# Mutations of a minibinder against a CopC domain-containing protein

The target is a CopC domain-containing protein from Pseudomonadota.

Target sequence: MKILHILAAAPVFLMSALPASAHTMIASSNIEEGAELAAAPEAFEFSFGKEVGLASLELETSEGEAIDLSFKRPQQMNEQFSVPLPALDTGSYVLKWRAVAKDGHVMQGEIDFTIAG

Starting binder sequence: SLSGKIMYYYKRWFEVKQEISKLPPAEAAAKLRGFLNQWSGLIEEMKSRRLTQRQEELLKIHIEFEQELKEELARLIRAAQ

The predicted pose of the binder on its target:
């Protein structure tokens, strides 16, 4: 007997929304690609689904102006990270990250987001 | 192999940071100095070779990690005085 009140609509989406290779992407995050937020979260919280060394994290406006995160490189490999964010004005932003897996795979990416409030 | 050595030191970087955090400053400084010499040697070896694209990316990261080790060593030397 299935759970009758909700549908399988969720499976239709999950795989097709991520055309890039999953091993090069953040597995979960409180700021998703293209997110429109009322205010910056207190921290950027994210995971890779495997242990990595987080080599860098940078925040810029969409015009390329750097915003200081006072980033401290984690001294342990981890699957999950939490990096404090400053308060952000309304505008468009890009988080840029680099990580290295235990097998030497270098991963990097960007997350575009907007503060609308 | 070069890639194996690169990854061996990459993993050791995290281990050494934890090990020295448990030591008095003078002992931590001595241990870190030895490791930093080895780390810098790897960087020079990488610079002397034709690297794959992945190895080039790792070299940039290893240079950044080297700077952090140098700063930590300076802090430990001051703390040991």
């Amino acid at each position: 007997m299935k759970i009758l009140h909700i549908l399988a609509a969720a499976p239709v989406f999950l795989m097709s929304a991520l055309p890039a290779s999953a091993h090069t992407m953040i597995a979960s995050s409180n700021i998703e690609e293209g997110a429109e937020l009322a205010a910056a979260p207190e921290a950027f919280e994210f995971s890779f689904g495997k242990e990595v060394g987080l080599a860098s994290l940078e925040l810029e406006t969409s015009e390329g102006e750097a915003i200081d995160l006072s980033f401290k490189r984690p001294q342990q490999m981890n699957e999950q990270f939490s990096v404090p964010l400053p308060a952000l004005d309304t505008g468009s932003y890009v988080l840029k990250w680099r990580a290295v897996a235990k097998d030497g795979h270098v991963m990097q990416g960007e997350i575009d987001f907007t503060i609308a409030g | 192999s070069l890639s194996g050595k690169i990854m061996y030191y990459y993993k050791r970087w995290f281990e050494v940071k934890q090990e020295i955090s448990k030591l008095p400053p003078a002992e931590a400084a001595a241990k870190l100095r030895g490791f930093l010499n080895q780390w810098s040697g790897l960087i020079e070896e990488m610079k002397s070779r034709r690297l794959t694209q992945r190895q080039e990316e790792l070299l940039k990261i290893h240079i950044e990690f080297e700077q952090e080790l140098k700063e930590e060593l300076a802090r430990l030397i001051r703390a040991a005085q």

All structures and changes in binding are computational predictions, not measurements.

## E57Y

The first variant places tyrosine at Glu57, a residue on the binder's third helix that rests against Val106 in a target strand. Predicted affinity is lower than for the starting design, which remains the running best. The variant cannot be placed reliably on the target, so its contacts are unknown. A bulky ring may suit this site less well than a flexible, acidic side chain.

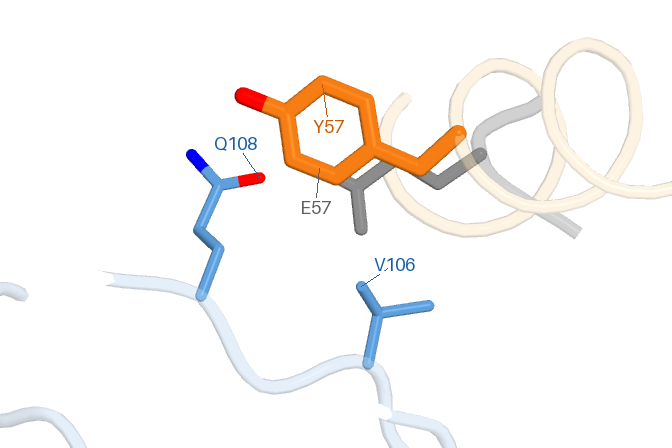
E57Y near target Val106 and Gln108, with the old side chain in gray, the new one in orange and target residues in blue. Only one of the repeated predictions is pictured each time, with dashes for its possible hydrogen bonds; the text follows the consensus of the predictions, so the two can differ.

## A30E

Binder Ala30, on helix 2, has no consistent contact with the target and is mutated to glutamate. The variant performs about as well as the running best in silico and is not carried forward. Glu30 also stays out of the interface, which probably explains why the added charge matters little.

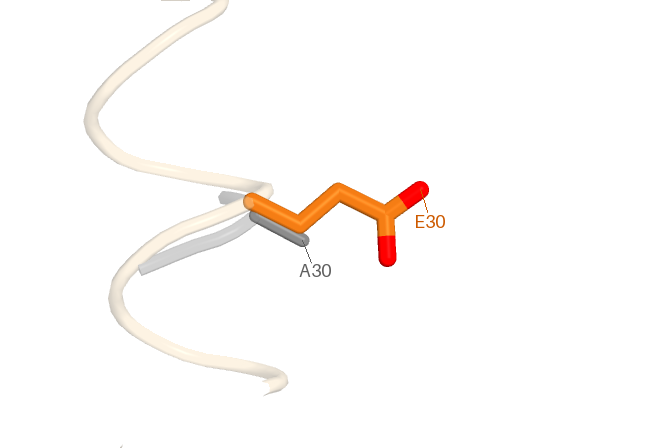
A30E, with no target residue close enough to be drawn.

## E68D

E68D shortens an acidic side chain on binder helix 3 that forms a salt bridge with Arg73 in a target loop. This variant outperforms the starting design in silico and becomes the running best. Asp68 makes the same salt bridge, so the contacts alone do not explain the gain. One possibility is that a shorter side chain gives up less freedom when it pairs with the arginine.

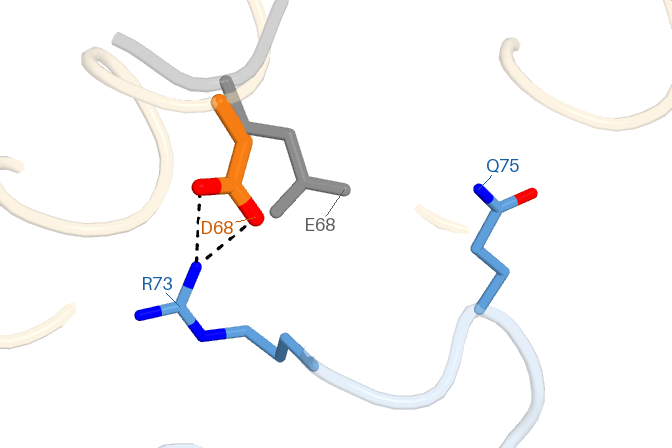
E68D with target Arg73 and Gln75.

## F14L and E64Y

Two mutations are combined here. F14L replaces a ring on binder helix 1 that lies against target Gly53, Gln75, Gln76 and Met77, while E64Y removes an acid on helix 3 that pairs with target Arg73 and Arg98. Predicted affinity falls far below that of the running best, and neither mutation is kept. No dependable binding arrangement emerges. Lost packing and lost charge pairing are both plausible causes, and this variant cannot separate them.

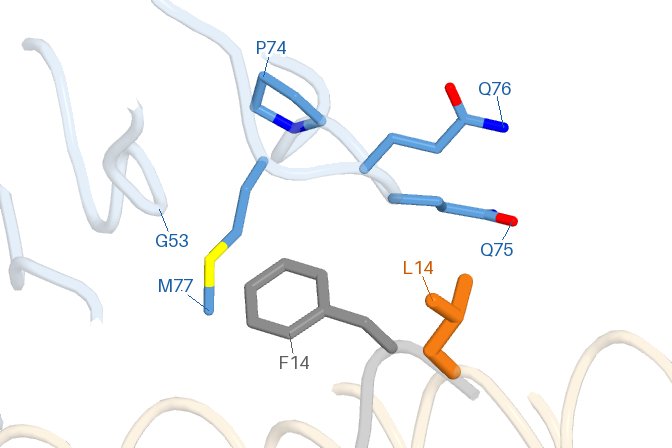
F14L, overlaid on the earlier design's pose, with target Gly53, Pro74, Gln75, Gln76 and Met77.

## E57R

E57R reverses the charge of binder Glu57, the neighbor of target Val106. The variant underperforms the running best by a wide margin in silico and is dropped. Its position on the target is uncertain. Because target Arg98 lies in this region, a positive side chain may be unwelcome, although Glu57 itself shows no salt bridge.

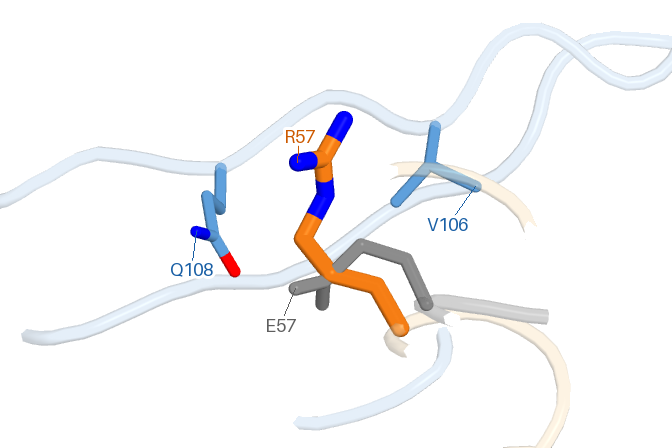
E57R, overlaid on the earlier design's pose, with target Val106 and Gln108.

## R54Q

In the running best, Arg54 on binder helix 3 only grazes target Asp103, Gly104, His105 and Val106. With glutamine in its place, predicted affinity is lower, so arginine stays.

Gln54 lies against target Val106 and hydrogen-bonds to its backbone. Elsewhere, binder Met7 reaches target Val100, and binder Lys11 gains packing and a backbone hydrogen bond with target Lys102. However, target Val100 loses its backbone hydrogen bond from binder Tyr10 and its contact with binder Ile61. The cost may come from this wider rearrangement more than from glutamine itself.

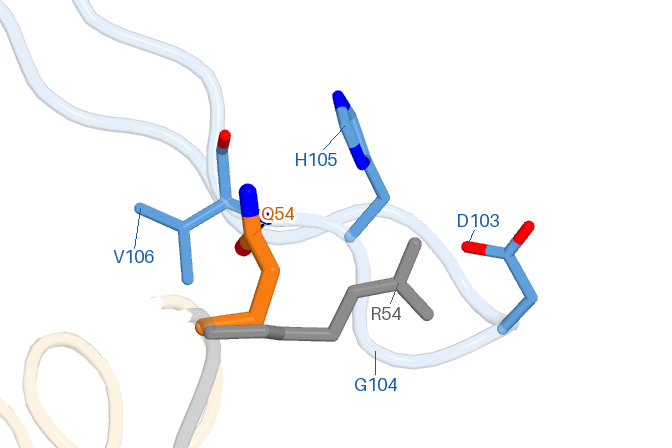
R54Q with target Asp103, Gly104, His105 and Val106.

## E57D and D68R

E57D shortens the binder side chain beside target Val106, and D68R reverses the charge that pairs with target Arg73. Together they give much lower predicted affinity, and the running best is unchanged. The complex is too uncertain for contacts to be assigned. Repulsion between binder Arg68 and target Arg73 is a likely contributor, but the shorter acid at position 57 could also matter.

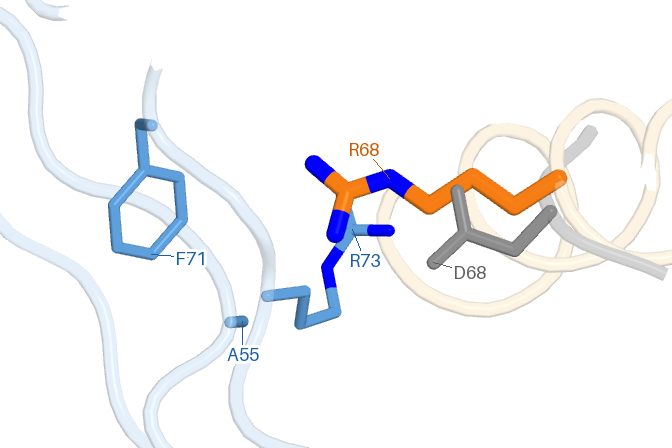
D68R, overlaid on the earlier design's pose, with target Ala55, Phe71 and Arg73.

## E64D

Binder Glu64 forms salt bridges with target Arg73, in a loop, and Arg98, in a strand. Shortening it to aspartate yields a variant that underperforms the running best in silico and is set aside. Asp64 holds Arg73 but no longer pairs with Arg98. Unlike position 68, this site appears to need the length of glutamate to span the arginines.

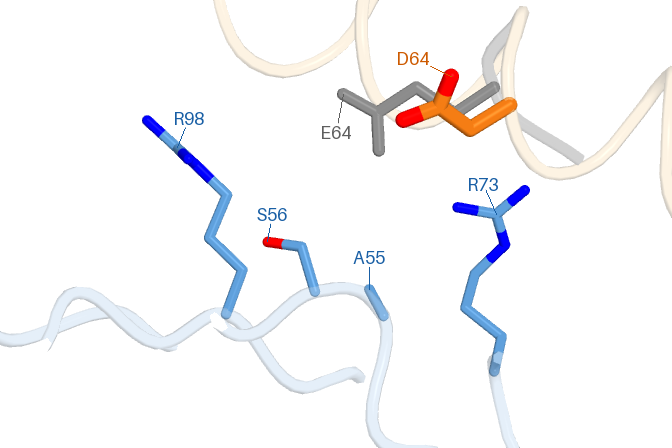
E64D with target Ala55, Ser56, Arg73 and Arg98.

## K11H

Histidine replaces Lys11 on binder helix 1, which makes only marginal contact with Lys102 in a target loop. Predicted affinity is much higher, and K11H joins E68D in the running best. His11 settles against Lys102 and hydrogen-bonds to its backbone. A compact, mostly neutral ring can plausibly make these contacts without the cost of bringing two positive charges together.

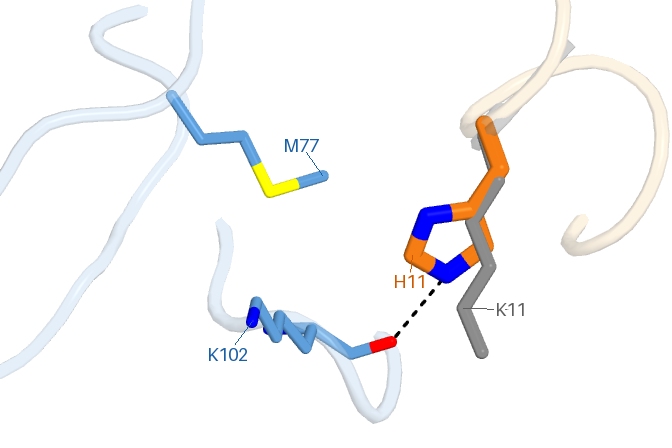
K11H with target Met77 and Lys102.

## F14L

F14L is now tested alone, at the binder ring that covers target Gly53, Gln75, Gln76 and Met77. The variant greatly underperforms the running best in silico, so Phe14 is retained. No reliable complex is obtained. Leucine is also hydrophobic, which suggests that this patch needs the broad, flat face of the ring. Whether E64Y added to the loss in the earlier pair remains open.

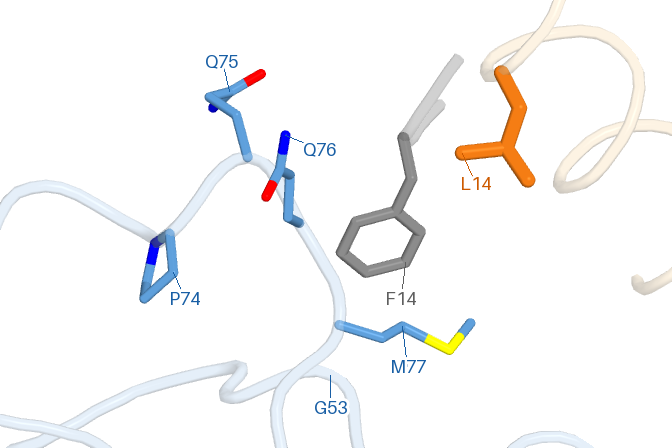
F14L, overlaid on the earlier design's pose, with target Gly53, Pro74, Gln75, Gln76 and Met77.

## L58D

Leu58 on binder helix 3 makes a nonpolar contact with target Val106 and is changed to aspartate. Predicted affinity drops sharply relative to the running best, and the mutation is discarded. The binder has no well-defined placement. A likely reason is that the carboxylate would have to shed water beside a valine that offers it no polar partner.

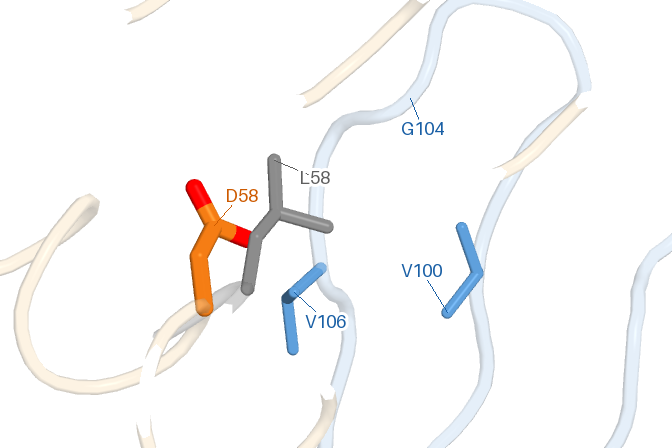
L58D with target Val100, Gly104 and Val106.

## K60E

K60E reverses the charge of Lys60, a residue on binder helix 3 with no lasting target contact. It outperforms the running best in silico and is carried forward with E68D and K11H. Glu60 only brushes target Arg98. The benefit may therefore be a longer-range electrostatic one, with an acid replacing a base near a positive part of the target.

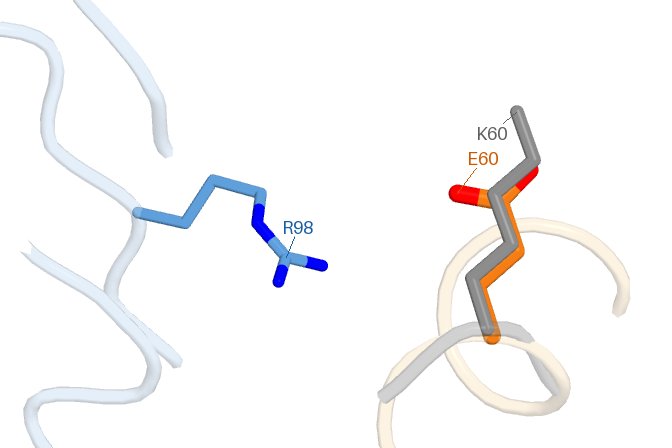
K60E with target Arg98.

## R54H and E57F

Binder Arg54 now lies against target Gly104 and His105 and hydrogen-bonds to the latter, while binder Glu57 still touches target Val106. Combining R54H with E57F gives far lower predicted affinity than the running best, and the pair is not kept.

His54 hydrogen-bonds to the backbone of target Gly104 and touches Val106, and Phe57 spreads over target Arg98, Val106 and Gln108. Binder Leu58 gains contact with target Val100, and binder Glu60 forms a salt bridge with Arg98. Meanwhile, binder Met7 and Ile61 part from target Asp103 and Val100, respectively. The loss fits the other results at position 57, but this variant isolates neither mutation.

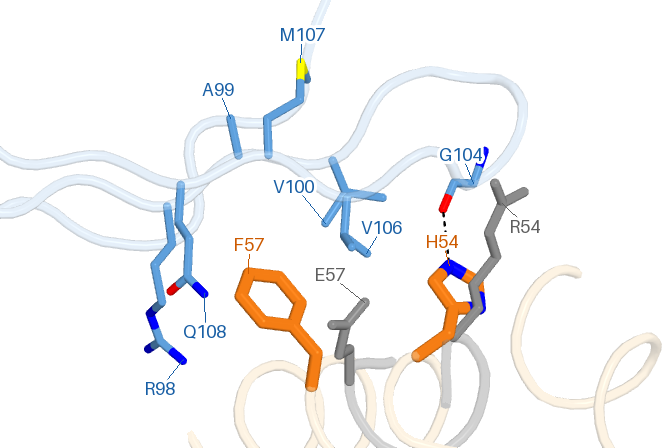
R54H and E57F with target Arg98, Ala99, Val100, Gly104, Val106, Met107 and Gln108.

## L58F

L58F puts a larger hydrophobic side chain where binder Leu58 meets target Val106. In silico, the variant underperforms the running best heavily, and leucine stays.

Phe58 touches target Val100, Gly104 and Val106, binder Ile61 reaches Val106, and binder Glu60 pairs with target Arg98. In exchange, binder Met7, His11 and Arg54 lose packing against target Asp103, Met77 and His105, respectively. The ring may be too large to fit without shifting both interface helices, so broader local contact need not mean a better interface.

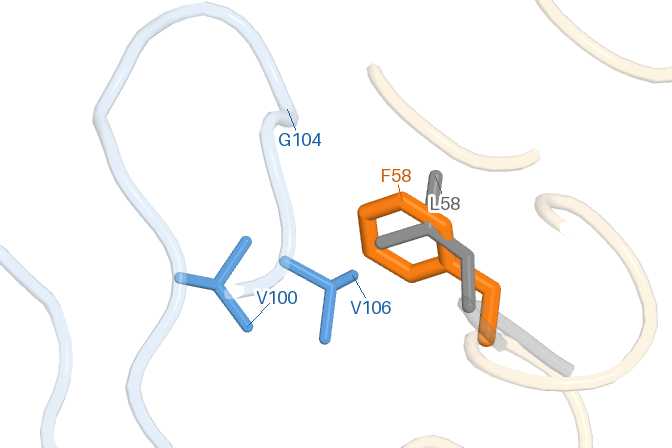
L58F with target Val100, Gly104 and Val106.

## K17M and S21K

K17M and S21K both lie on binder helix 1, where Lys17 touches and hydrogen-bonds to target Gln75 and Ser21 has no regular partner. Predicted affinity is higher, and both mutations enter the running best.

Met17 keeps the packing against Gln75, and Lys21 now supplies a hydrogen bond to it. Binder Gln18 gains a hydrogen bond to the Gln75 backbone and contact with target Gln76, while binder Trp13 leaves target Arg73. Closer engagement of this target loop may explain the gain, although neither mutation can be credited alone.

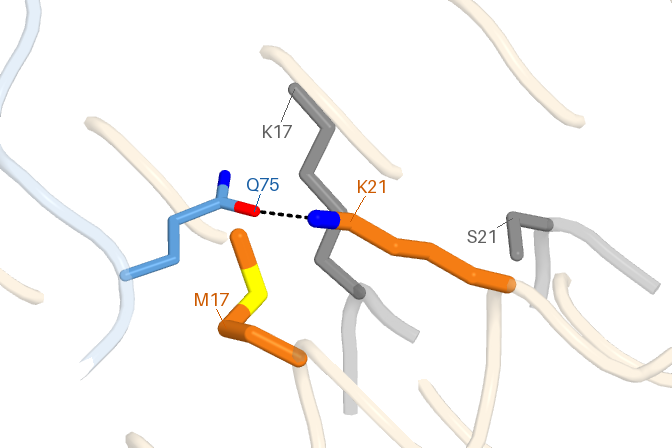
K17M and S21K with target Gln75.

## W13Y

Trp13 on binder helix 1, now resting against target Gln75, is replaced by tyrosine. The variant underperforms the running best in silico and is not adopted. Tyr13 hardly reaches Gln75, and the hydrogen bond from binder Lys21 to that residue disappears. Binder His11 and Arg54 also lose contact with target Met77 and Gly104, respectively. The larger indole may help seat the binder so that these other contacts can form.

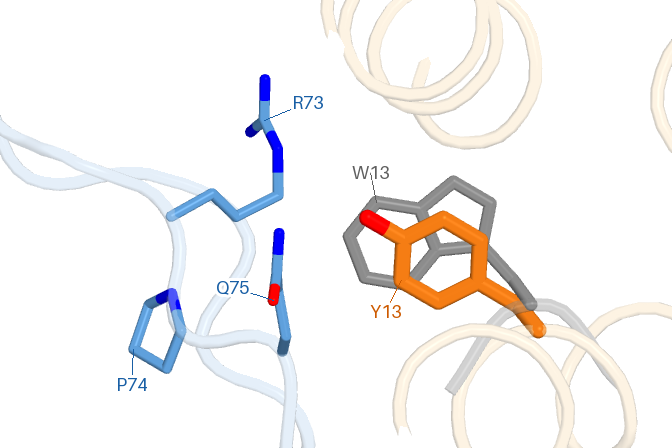
W13Y with target Arg73, Pro74 and Gln75.

## R54Q on the updated binder

R54Q is tested again, now that binder Arg54 sits against target Gly104 and His105 and hydrogen-bonds to His105. Predicted affinity is essentially unchanged, and the running best keeps arginine. Gln54 hydrogen-bonds to the Gly104 backbone, which may offset the lost contacts. The same mutation is unfavorable in the earlier design, so its effect seems to depend on the rest of the binder.

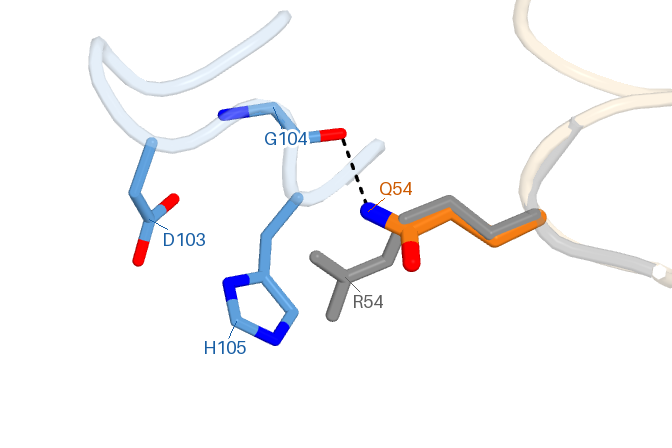
R54Q with target Asp103, Gly104 and His105.

## R54H

Histidine alone replaces binder Arg54 beside target Gly104 and His105. This variant roughly matches the running best in silico and does not displace it. His54 also hydrogen-bonds to the Gly104 backbone, and binder Trp13 regains contact with target Arg73. This tolerance points to E57F as the likelier cause of the loss in the earlier pair, though the binder has since changed at positions 17 and 21.

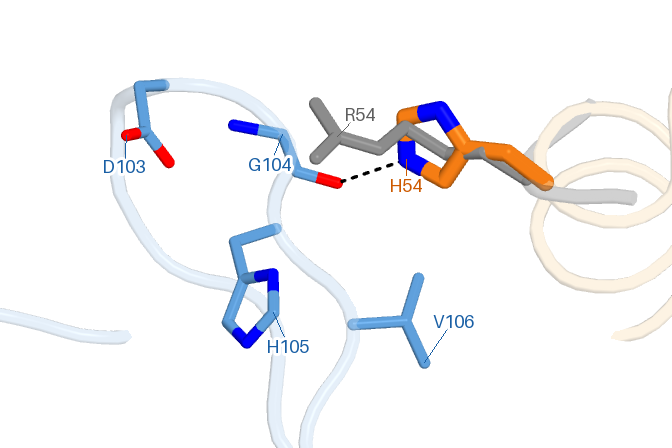
R54H with target Asp103, Gly104, His105 and Val106.

## R54Q and F65I

R54Q, at the contact with target Gly104 and His105, is paired with F65I, which replaces a ring on binder helix 3 that touches target Ala55 and Arg73. Predicted affinity stays about level with the running best, and neither mutation is adopted.

Gln54 rests on Gly104 and hydrogen-bonds to its backbone. Ile65 keeps only the Arg73 contact, which binder Trp13 also makes. Binder Tyr10 loses its hydrogen bonds to the backbone of target Gly53 and Val100, and binder Gln18 parts from target Gln76. The contacts do not explain why these losses cost so little.

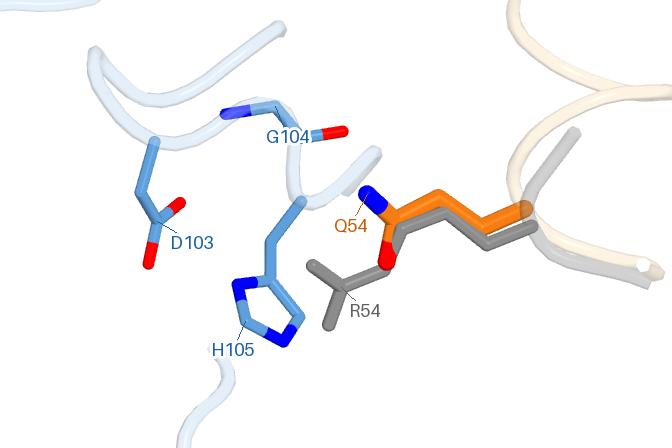
R54Q with target Asp103, Gly104 and His105.

## K11H, K17M, S21K, K60E and E68D together

The best design overall carries these five mutations. Its predicted affinity is far higher than that of the starting design, and its interface is modelled with confidence.

Final binder sequence: SLSGKIMYYYHRWFEVMQEIKKLPPAEAAAKLRGFLNQWSGLIEEMKSRRLTQRQEELLEIHIEFEQDLKEELARLIRAAQ

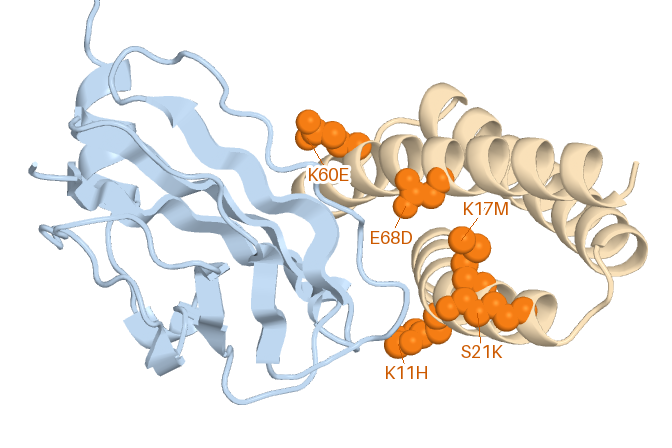
The whole final complex, with the target in pale blue, the binder in pale orange and side chains that differ from the start as orange spheres.

## What the predictions favor

The predictions favor a binder that engages this target through helices 1 and 3. On helix 1, they prefer large aromatic side chains, with Phe14 against target Gly53 and the loop from Gln75 to Met77, and Trp13 beside Gln75. Binder Met17, Gln18 and Lys21 add packing and hydrogen bonds along the same loop. Histidine is strongly preferred to lysine at position 11, facing target Lys102. Binder Met7 and Tyr10 also sit in the interface, but no substitutions test their importance.

On helix 3, the predictions favor acids near target Arg73 and Arg98, with length suited to position: glutamate at 64, aspartate at 68 and a peripheral glutamate at 60. Against target Val106, they favor Glu57 and the medium-sized, nonpolar Leu58, with binder Ile61 nearby on target Val100. Position 54 accepts arginine, glutamine or histidine in the final design, and isoleucine is tolerated at 65, at least alongside R54Q.

The changes to avoid are smaller side chains at binder positions 13, 14 and 64, an acid or a bulky ring at 58, replacement of Glu57, and positive charge facing the target's basic residues.